# Nanobody variants against a Comamonadaceae Hpt domain protein

Target sequence (Hpt domain protein): MSQTPQPIYLSIERAMEFIGDANGVLSLLKTLQQTLSDDLPRLQELLDKGEVYAANRILHQLKGFTPVFCVDSLVELVVQVEGMSKHAEASELRTAYAQLSPQLEALRQEVLDHLSRHSAA

Starting nanobody sequence: ELQLVESGGGLVQAGGSLTVSCAASGFTGDFFFTGWSRQAPGKERELVAAIFSGLPPKYADTVKGRFTISRDNAKNTLYLQMNSLKPEDTAMYYCAKHGYRRRKRYFYWGQGTQVTVSG

Here is the predicted structure of the unmutated complex.
């Protein structure tokens, strides 16, 4: 693995600014990876069923993690969708999430790629 | 302006206990992360304990089972209870809060409180 693509959404620099500890960043990224892997399919399922309150709880978790690890554009979209989930109808929320979902899936892959490179080292 | 003030540090014997506190004042935004880090002389800073919004607390492996993070939102105060202290826990302990408001990220650190474990 001699060349790695630069992540679009993940920002290790920002995580280091706040945490200040490379091992701490890796430990929290492992938590983020597991959270994304578990919660993104669940979030999609909840939205498909119109379960807005339960979807809000997952979006609230993402709002808690993403400012530490992610570029501003993704953080802003998470905050916007989480805010909508407090009072929007299920169909409106599903439409907004459709714009967010591909970015979260890309983030999940970027976190996995980062962890695989640093776990192998 | 958010101000973070740590207190409660001091000298303690190995095996002893200590609670450090972090009082926050002047905060007018949202925050999603609050935690404790430590730095010993000549060492890199180490994340000790953290609370993410909506998740259980996370701890460094070096302190699991011995340290407990908690917060009192009504008093805007973060606590770190440290039990079974060891000489390697000697460090300056800093609290931190990460906030997000009006499309800007805010990083806030206190001045630190010294914990010294002897014996």

The site was largely helical. Target residues Phe18, Ile19, Leu28, Leu32, Phe65, Pro67, Val68 and Phe69 supplied hydrophobic surface, accompanied by polar Thr31 and acidic Glu17, Asp72 and Glu76. The starting nanobody engaged the site through its framework and all three complementarity-determining regions (CDRs). Numbering is sequential along each chain and follows no antibody scheme.

All structures and outcomes were computed, with no affinity measurements to support them. Each variant was built on, and compared with, the best design so far, called the template.

## F52Y

F52Y came out behind the starting design in the prediction. In CDR2, Phe52 had rested against target Leu28 and Phe65. The tyrosine variant could not be placed reliably, so its contacts were unknown, but the added hydroxyl may have been costly to bury against this nonpolar surface.

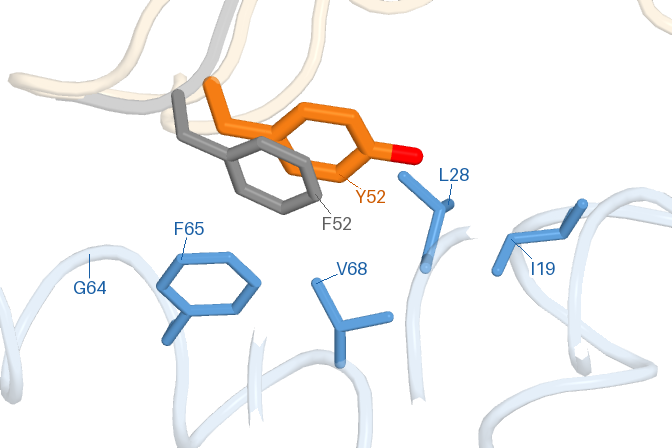
F52Y, with the old side chain gray, the new one orange, and target Ile19, Leu28, Gly64, Phe65 and Val68 blue. The close-ups each come from a single predicted structure, whose polar contacts are dashed; the description keeps to bonds found in a majority of the models.

## F33L/R103G

F33L/R103G left the prediction about level and was not kept. In CDR1, leucine preserved the contact of Phe33 with target Val68 but not with Phe18. In CDR3, glycine removed the salt bridge from Arg103 to target Glu76. Neither lost interaction appeared essential, although the swaps could have offset each other.

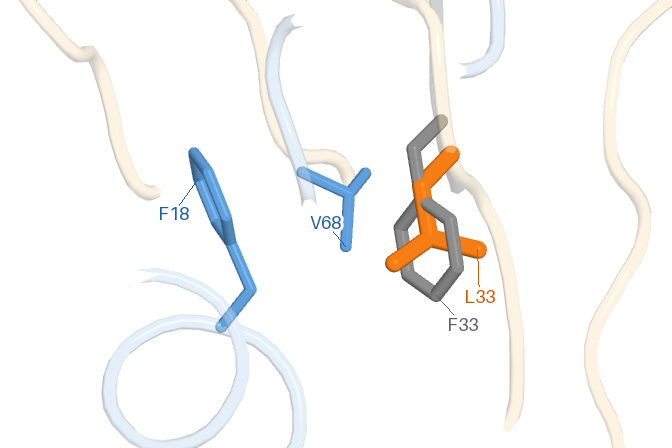
F33L beside target Phe18 and Val68.

## F33M

F33M made little predicted difference, and the template stood. Binder Met33 lay against target Val68 and gave up Phe18. Elsewhere, the backbones of binder Leu47 and Gly54 gained hydrogen bonds to target Asp21 and Gln61, respectively, without evident net benefit.

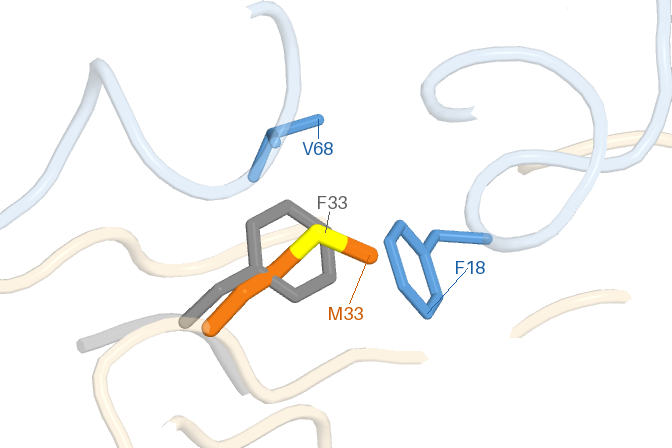
F33M beside target Phe18 and Val68.

## A96V/Y100R

A96V/Y100R produced a predicted loss. In CDR3, Ala96 had contacted target Phe18, while Tyr100 lay on target Val75 and Val79. No dependable arrangement emerged for the variant. Crowding by the branched valine and a charge placed near nonpolar side chains were both plausible causes.

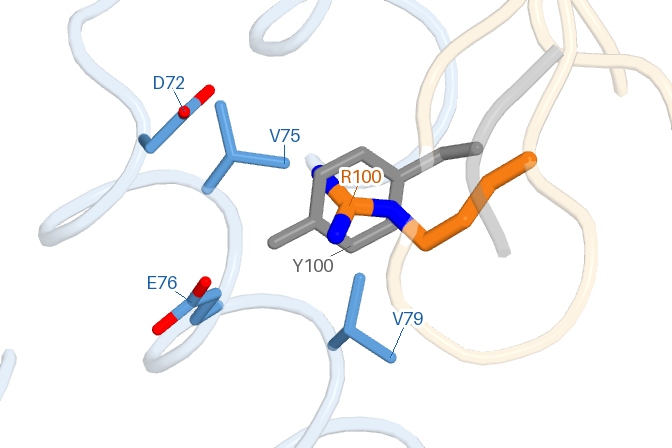
Y100R with target Asp72, Val75, Glu76 and Val79.

## F33I

With F33I, the prediction was essentially unchanged, and the swap was set aside. Like leucine and methionine, binder Ile33 held target Val68 and lost Phe18. The position seemed to accept various hydrophobic side chains without needing a ring.

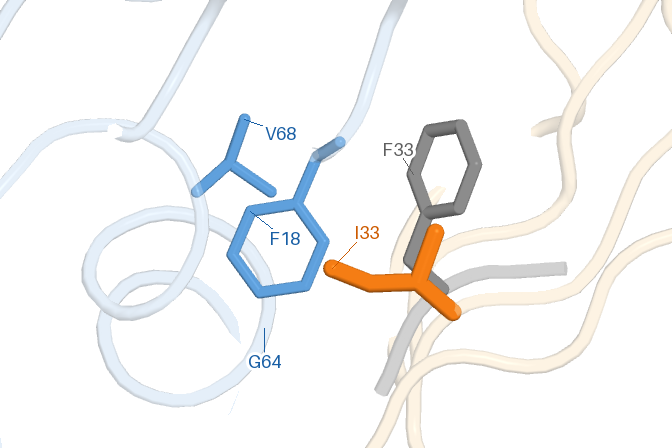
F33I near target Phe18, Gly64 and Val68.

## L55K/A96E

L55K/A96E fell behind in the prediction. Binder Leu55, in CDR2, had contacted target Gln61 and Phe65, and binder Ala96 had met target Phe18. The new complex was too uncertain to interpret. Each swap put a charge where an aromatic target residue had been close, so either could have carried a desolvation cost.

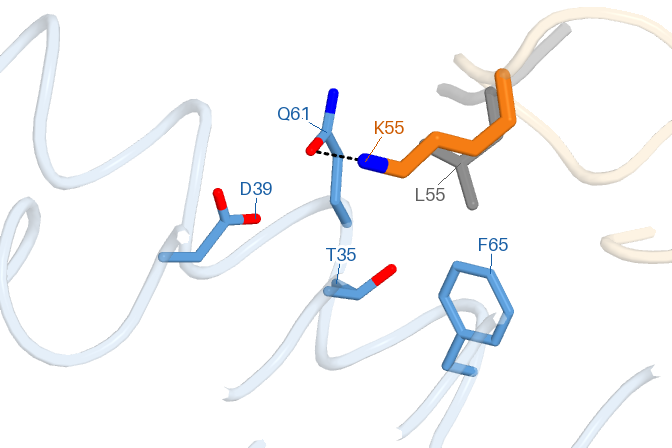
L55K with target Thr35, Asp39, Gln61 and Phe65.

## F107W

F107W roughly tied with the template in the prediction and was not adopted. At this CDR3 position, tryptophan leaned on target Phe18 as phenylalanine had, and the larger ring found no additional partner.

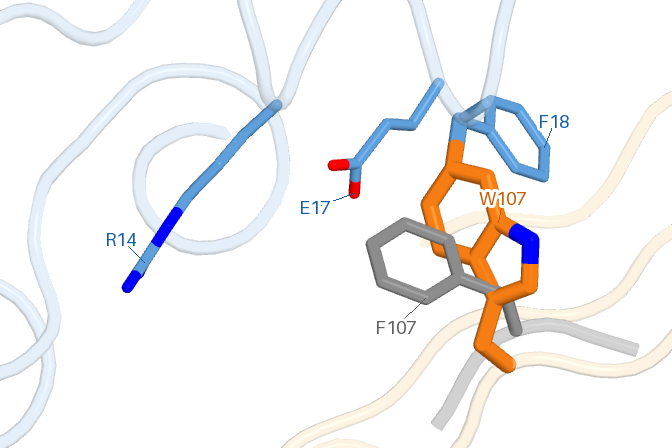
F107W near target Arg14, Glu17 and Phe18.

## F33M/K58S

F33M/K58S came out ahead in the prediction and became the template. Binder Met33 again kept target Val68 but not Phe18. In CDR2, Ser58 retained the hydrogen bond to target Thr31 while shedding the lysine's packing against Leu28 and Thr31. Framework Leu47 gained target Gly24, and binder Arg105 lost its bonds to target Asp72 and the Cys70 backbone.

Because F33M alone had been neutral, the gain probably depended on K58S. Serine may have supplied the hydrogen bond without holding a charge near target Leu28.

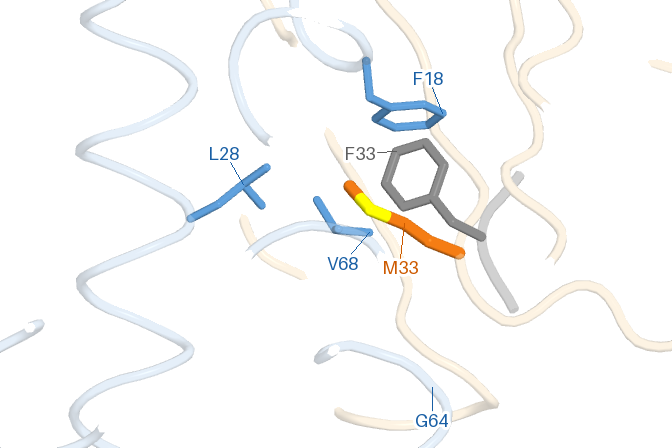
F33M among target Phe18, Leu28, Gly64 and Val68.

## A50Q

A50Q brought a predicted loss against the new template. Ala50, in CDR2, had made no persistent target contact, and the variant could not be positioned with confidence. The contacts therefore offered no explanation, though a longer polar side chain may have lacked room.

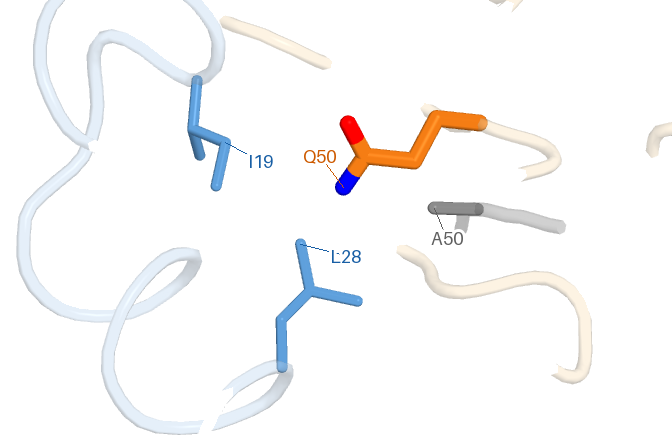
A50Q near target Ile19 and Leu28.

## R103G

R103G was about neutral in the prediction, leaving the template in place. Binder Arg103 had lain against target Glu76, whereas glycine only grazed Asp72 and Glu76. As with F33L/R103G, this arginine appeared dispensable.

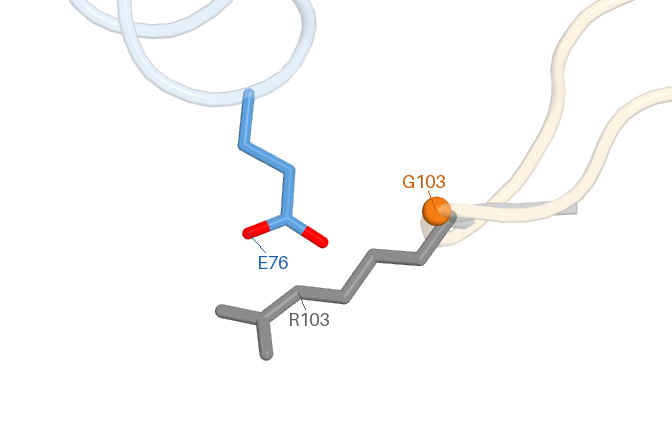
R103G beside target Glu76.

## A50K/L55Q

A50K/L55Q came out far behind in the prediction. Binder Ala50 had lacked a steady partner, while Leu55 had met target Gln61 and Phe65. The variant gave no trustworthy geometry. Added bulk and charge at position 50, lost hydrophobicity at position 55, or both could have been responsible.

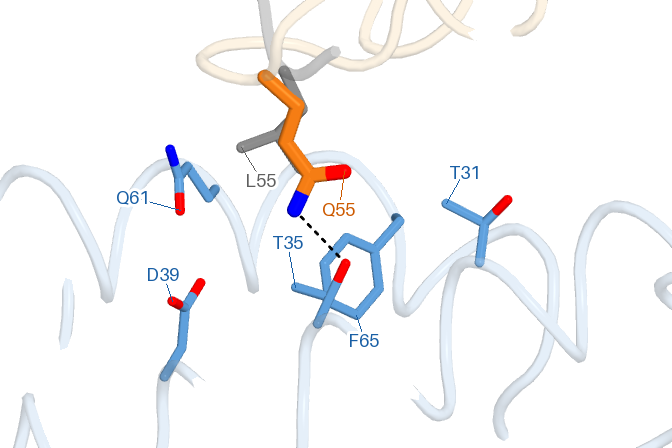
L55Q with target Thr31, Thr35, Asp39, Gln61 and Phe65.

## F107Y

For F107Y, the prediction scarcely moved, and phenylalanine was retained. Binder Tyr107 kept the contact with target Phe18 and added a hydrogen bond to Glu17. Binder Arg105 also met target Pro67 and recovered its bonds to Cys70 and Asp72. These polar interactions may have done little more than replace those with water.

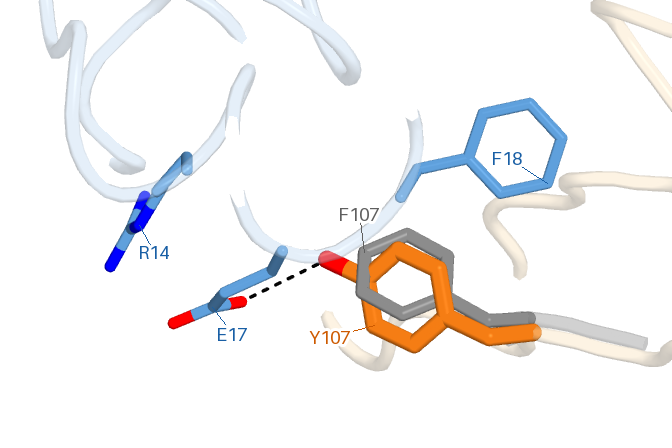
F107Y near target Arg14, Glu17 and Phe18.

## F32Y/S58I

F32Y/S58I finished about even in the prediction and was not carried forward. In CDR1, Phe32 had rested on target Lys63 and Gly64, but tyrosine merely brushed Gly64. Binder Ile58 exchanged the serine's hydrogen bond for packing against target Leu28 and Thr31. Nonpolar contact might have substituted for that bond, although the swaps were not separated.

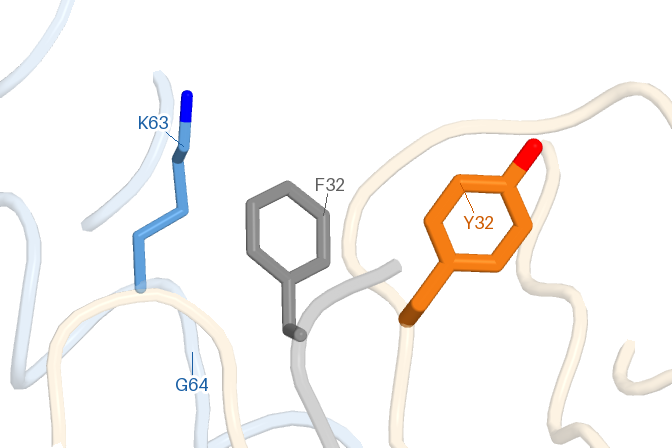
F32Y beside target Lys63 and Gly64.

## F52V/G99R

F52V/G99R gave a large predicted gain, and both swaps entered the template. Binder Val52 kept target Leu28 and Phe65 but released Phe69. In CDR3, Arg99 made only glancing contact with target Phe18, where glycine had had no steady partner.

Neighboring contacts shifted as well. Binder Ser53 met target Gly64 and formed a backbone-to-backbone hydrogen bond with Phe65. Binder Leu55 traded target Gln61 for Leu32, and binder Phe32 left target Lys63 and Gly64. A smaller residue at position 52 may have let CDR2 settle more closely, but neither swap could be credited alone.

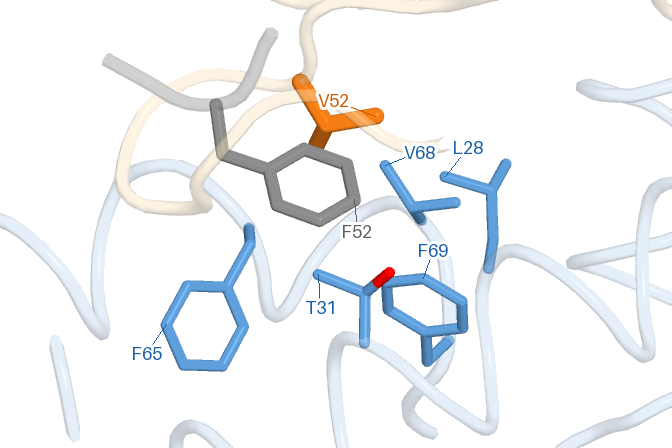
F52V among target Leu28, Thr31, Phe65, Val68 and Phe69.

## M33W

M33W trailed the new template in the prediction. Binder Met33 had by now settled against target Ile19, whereas tryptophan only skimmed Phe18, Ile19 and Leu28. The bulky indole perhaps exceeded the space that had earlier accommodated smaller hydrophobic residues.

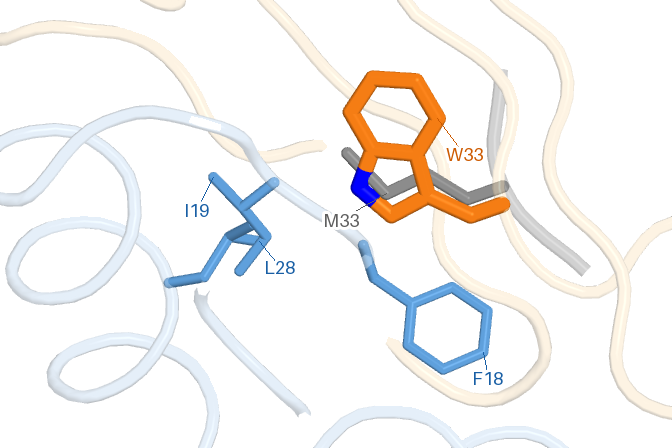
M33W near target Phe18, Ile19 and Leu28.

## L55F/Y59N

L55F/Y59N led to a large predicted loss. Binder Phe55 kept the leucine's contacts with target Leu32, Thr35, Phe65 and Phe69 and added Thr31. CDR2 position 59 hardly reached target Ser27 before or after.

Binder Met33, Tyr100 and Arg103 gained contacts, but binder Pro56 lost target Thr31, Ser58 lost target Leu28, and Asp61 lost its salt bridge to target Lys30. The larger ring may have displaced this stretch, or Tyr59 may have been supporting it.

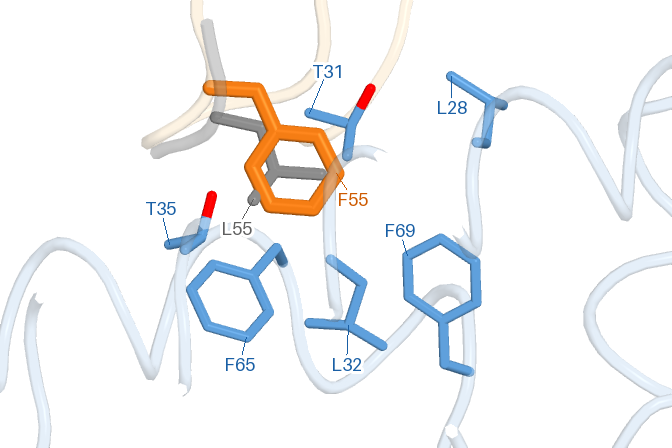
L55F among target Leu28, Thr31, Leu32, Thr35, Phe65 and Phe69.

## F32V

F32V moved far ahead in the prediction and became the template. Binder Phe32 had been lying against target Phe18 and Val68, and valine kept both while adding Pro67. Binder Ala50, Val52 and Tyr100 also gained target Leu28, Val68 and Val75, respectively. With new contacts in every CDR, the compact side chain appeared to allow a closer overall fit.

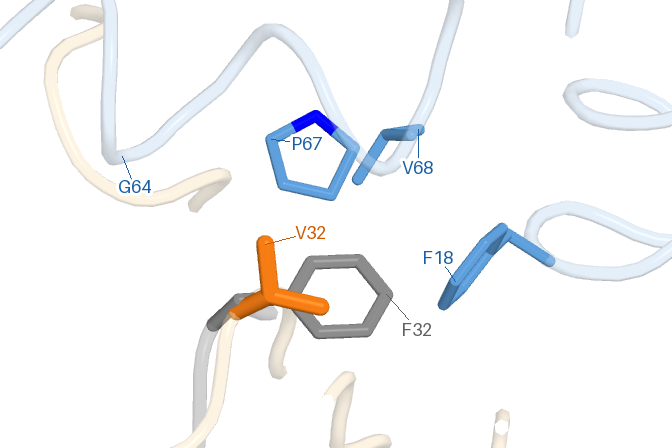
F32V with target Phe18, Gly64, Pro67 and Val68.

## H98Y/Y100N

The CDR3 pair H98Y/Y100N registered a predicted loss. Binder Tyr98 stayed against target Phe18 but lacked the histidine's hydrogen bond to its backbone. Binder Asn100 found no lasting partner, whereas Tyr100 had covered target Pro67 and Val75 and hydrogen-bonded to Asp72.

Binder Met33 gained target Leu28, but the contacts from Ala50 to target Leu28 and from Val52 to target Val68 disappeared. Either swap could have loosened the fit.

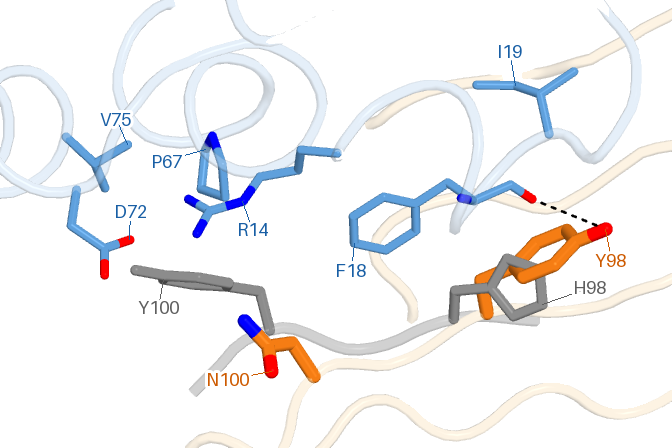
H98Y and Y100N with target Arg14, Phe18, Ile19, Pro67, Asp72 and Val75.

## L55S

L55S ended far behind in the prediction. Binder Leu55 had nestled among target Thr31, Leu32, Thr35, Phe65 and Phe69, while serine made only marginal contact with Thr31, Thr35 and Phe65. Binder Ala50 and Val52 again lost target Leu28 and Val68, respectively. The small polar side chain probably left a largely hydrophobic pocket unfilled.

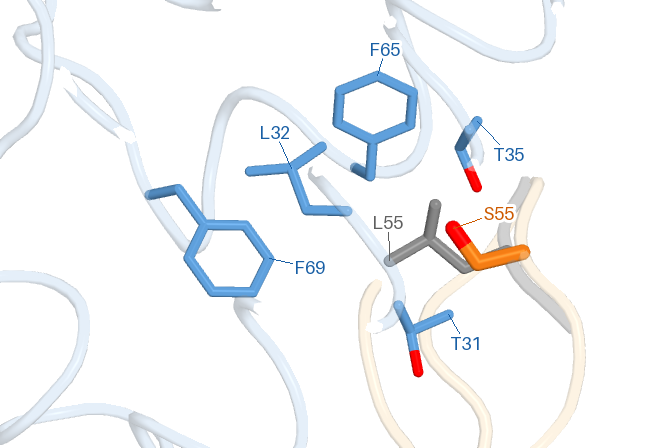
L55S among target Thr31, Leu32, Thr35, Phe65 and Phe69.

## F32V/F33M/F52V/K58S/G99R

The best design combined these swaps. It came out far ahead of the start in the prediction, with a confidently modelled interface.

Final nanobody sequence: ELQLVESGGGLVQAGGSLTVSCAASGFTGDFVMTGWSRQAPGKERELVAAIVSGLPPSYADTVKGRFTISRDNAKNTLYLQMNSLKPEDTAMYYCAKHRYRRRKRYFYWGQGTQVTVSG

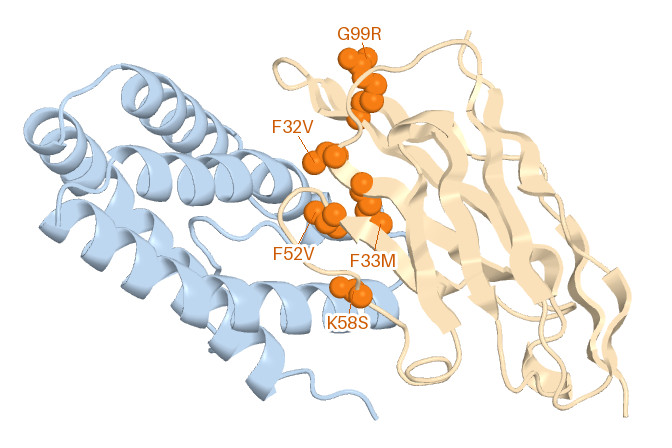
The final complex, with the target pale blue, the binder pale orange, and side chains that differ from the start as orange spheres.

The predictions favored compact hydrophobic side chains over the target's nonpolar surface. These were binder Val32 against target Phe18, Pro67 and Val68, Leu55 in the pocket around target Leu32 and Phe65, and Val52, introduced together with Arg99, against target Leu28, Phe65 and Val68. Binder Ala50 and framework Leu47 also covered target Leu28. Binder position 33 tolerated methionine, leucine, isoleucine or phenylalanine in the starting background, and position 107 accepted each aromatic residue tried against target Phe18.

Around this core, the favored design made hydrogen bonds from binder Ser53 and His98 to the target backbone, from uncharged Ser58 to target Thr31, and from Tyr100 to target Asp72. Binder Arg103 and Arg105 formed salt bridges to acidic target residues, though their earlier bridges had not tracked the outcome.

On the binder, the predictions disfavored tyrosine at position 52, tryptophan at 33, glutamine at 50 and serine at 55. Paired swaps also cautioned, less specifically, against other replacements of Leu55, larger or charged residues at 50 and 96, and giving up Tyr59, His98 or Tyr100.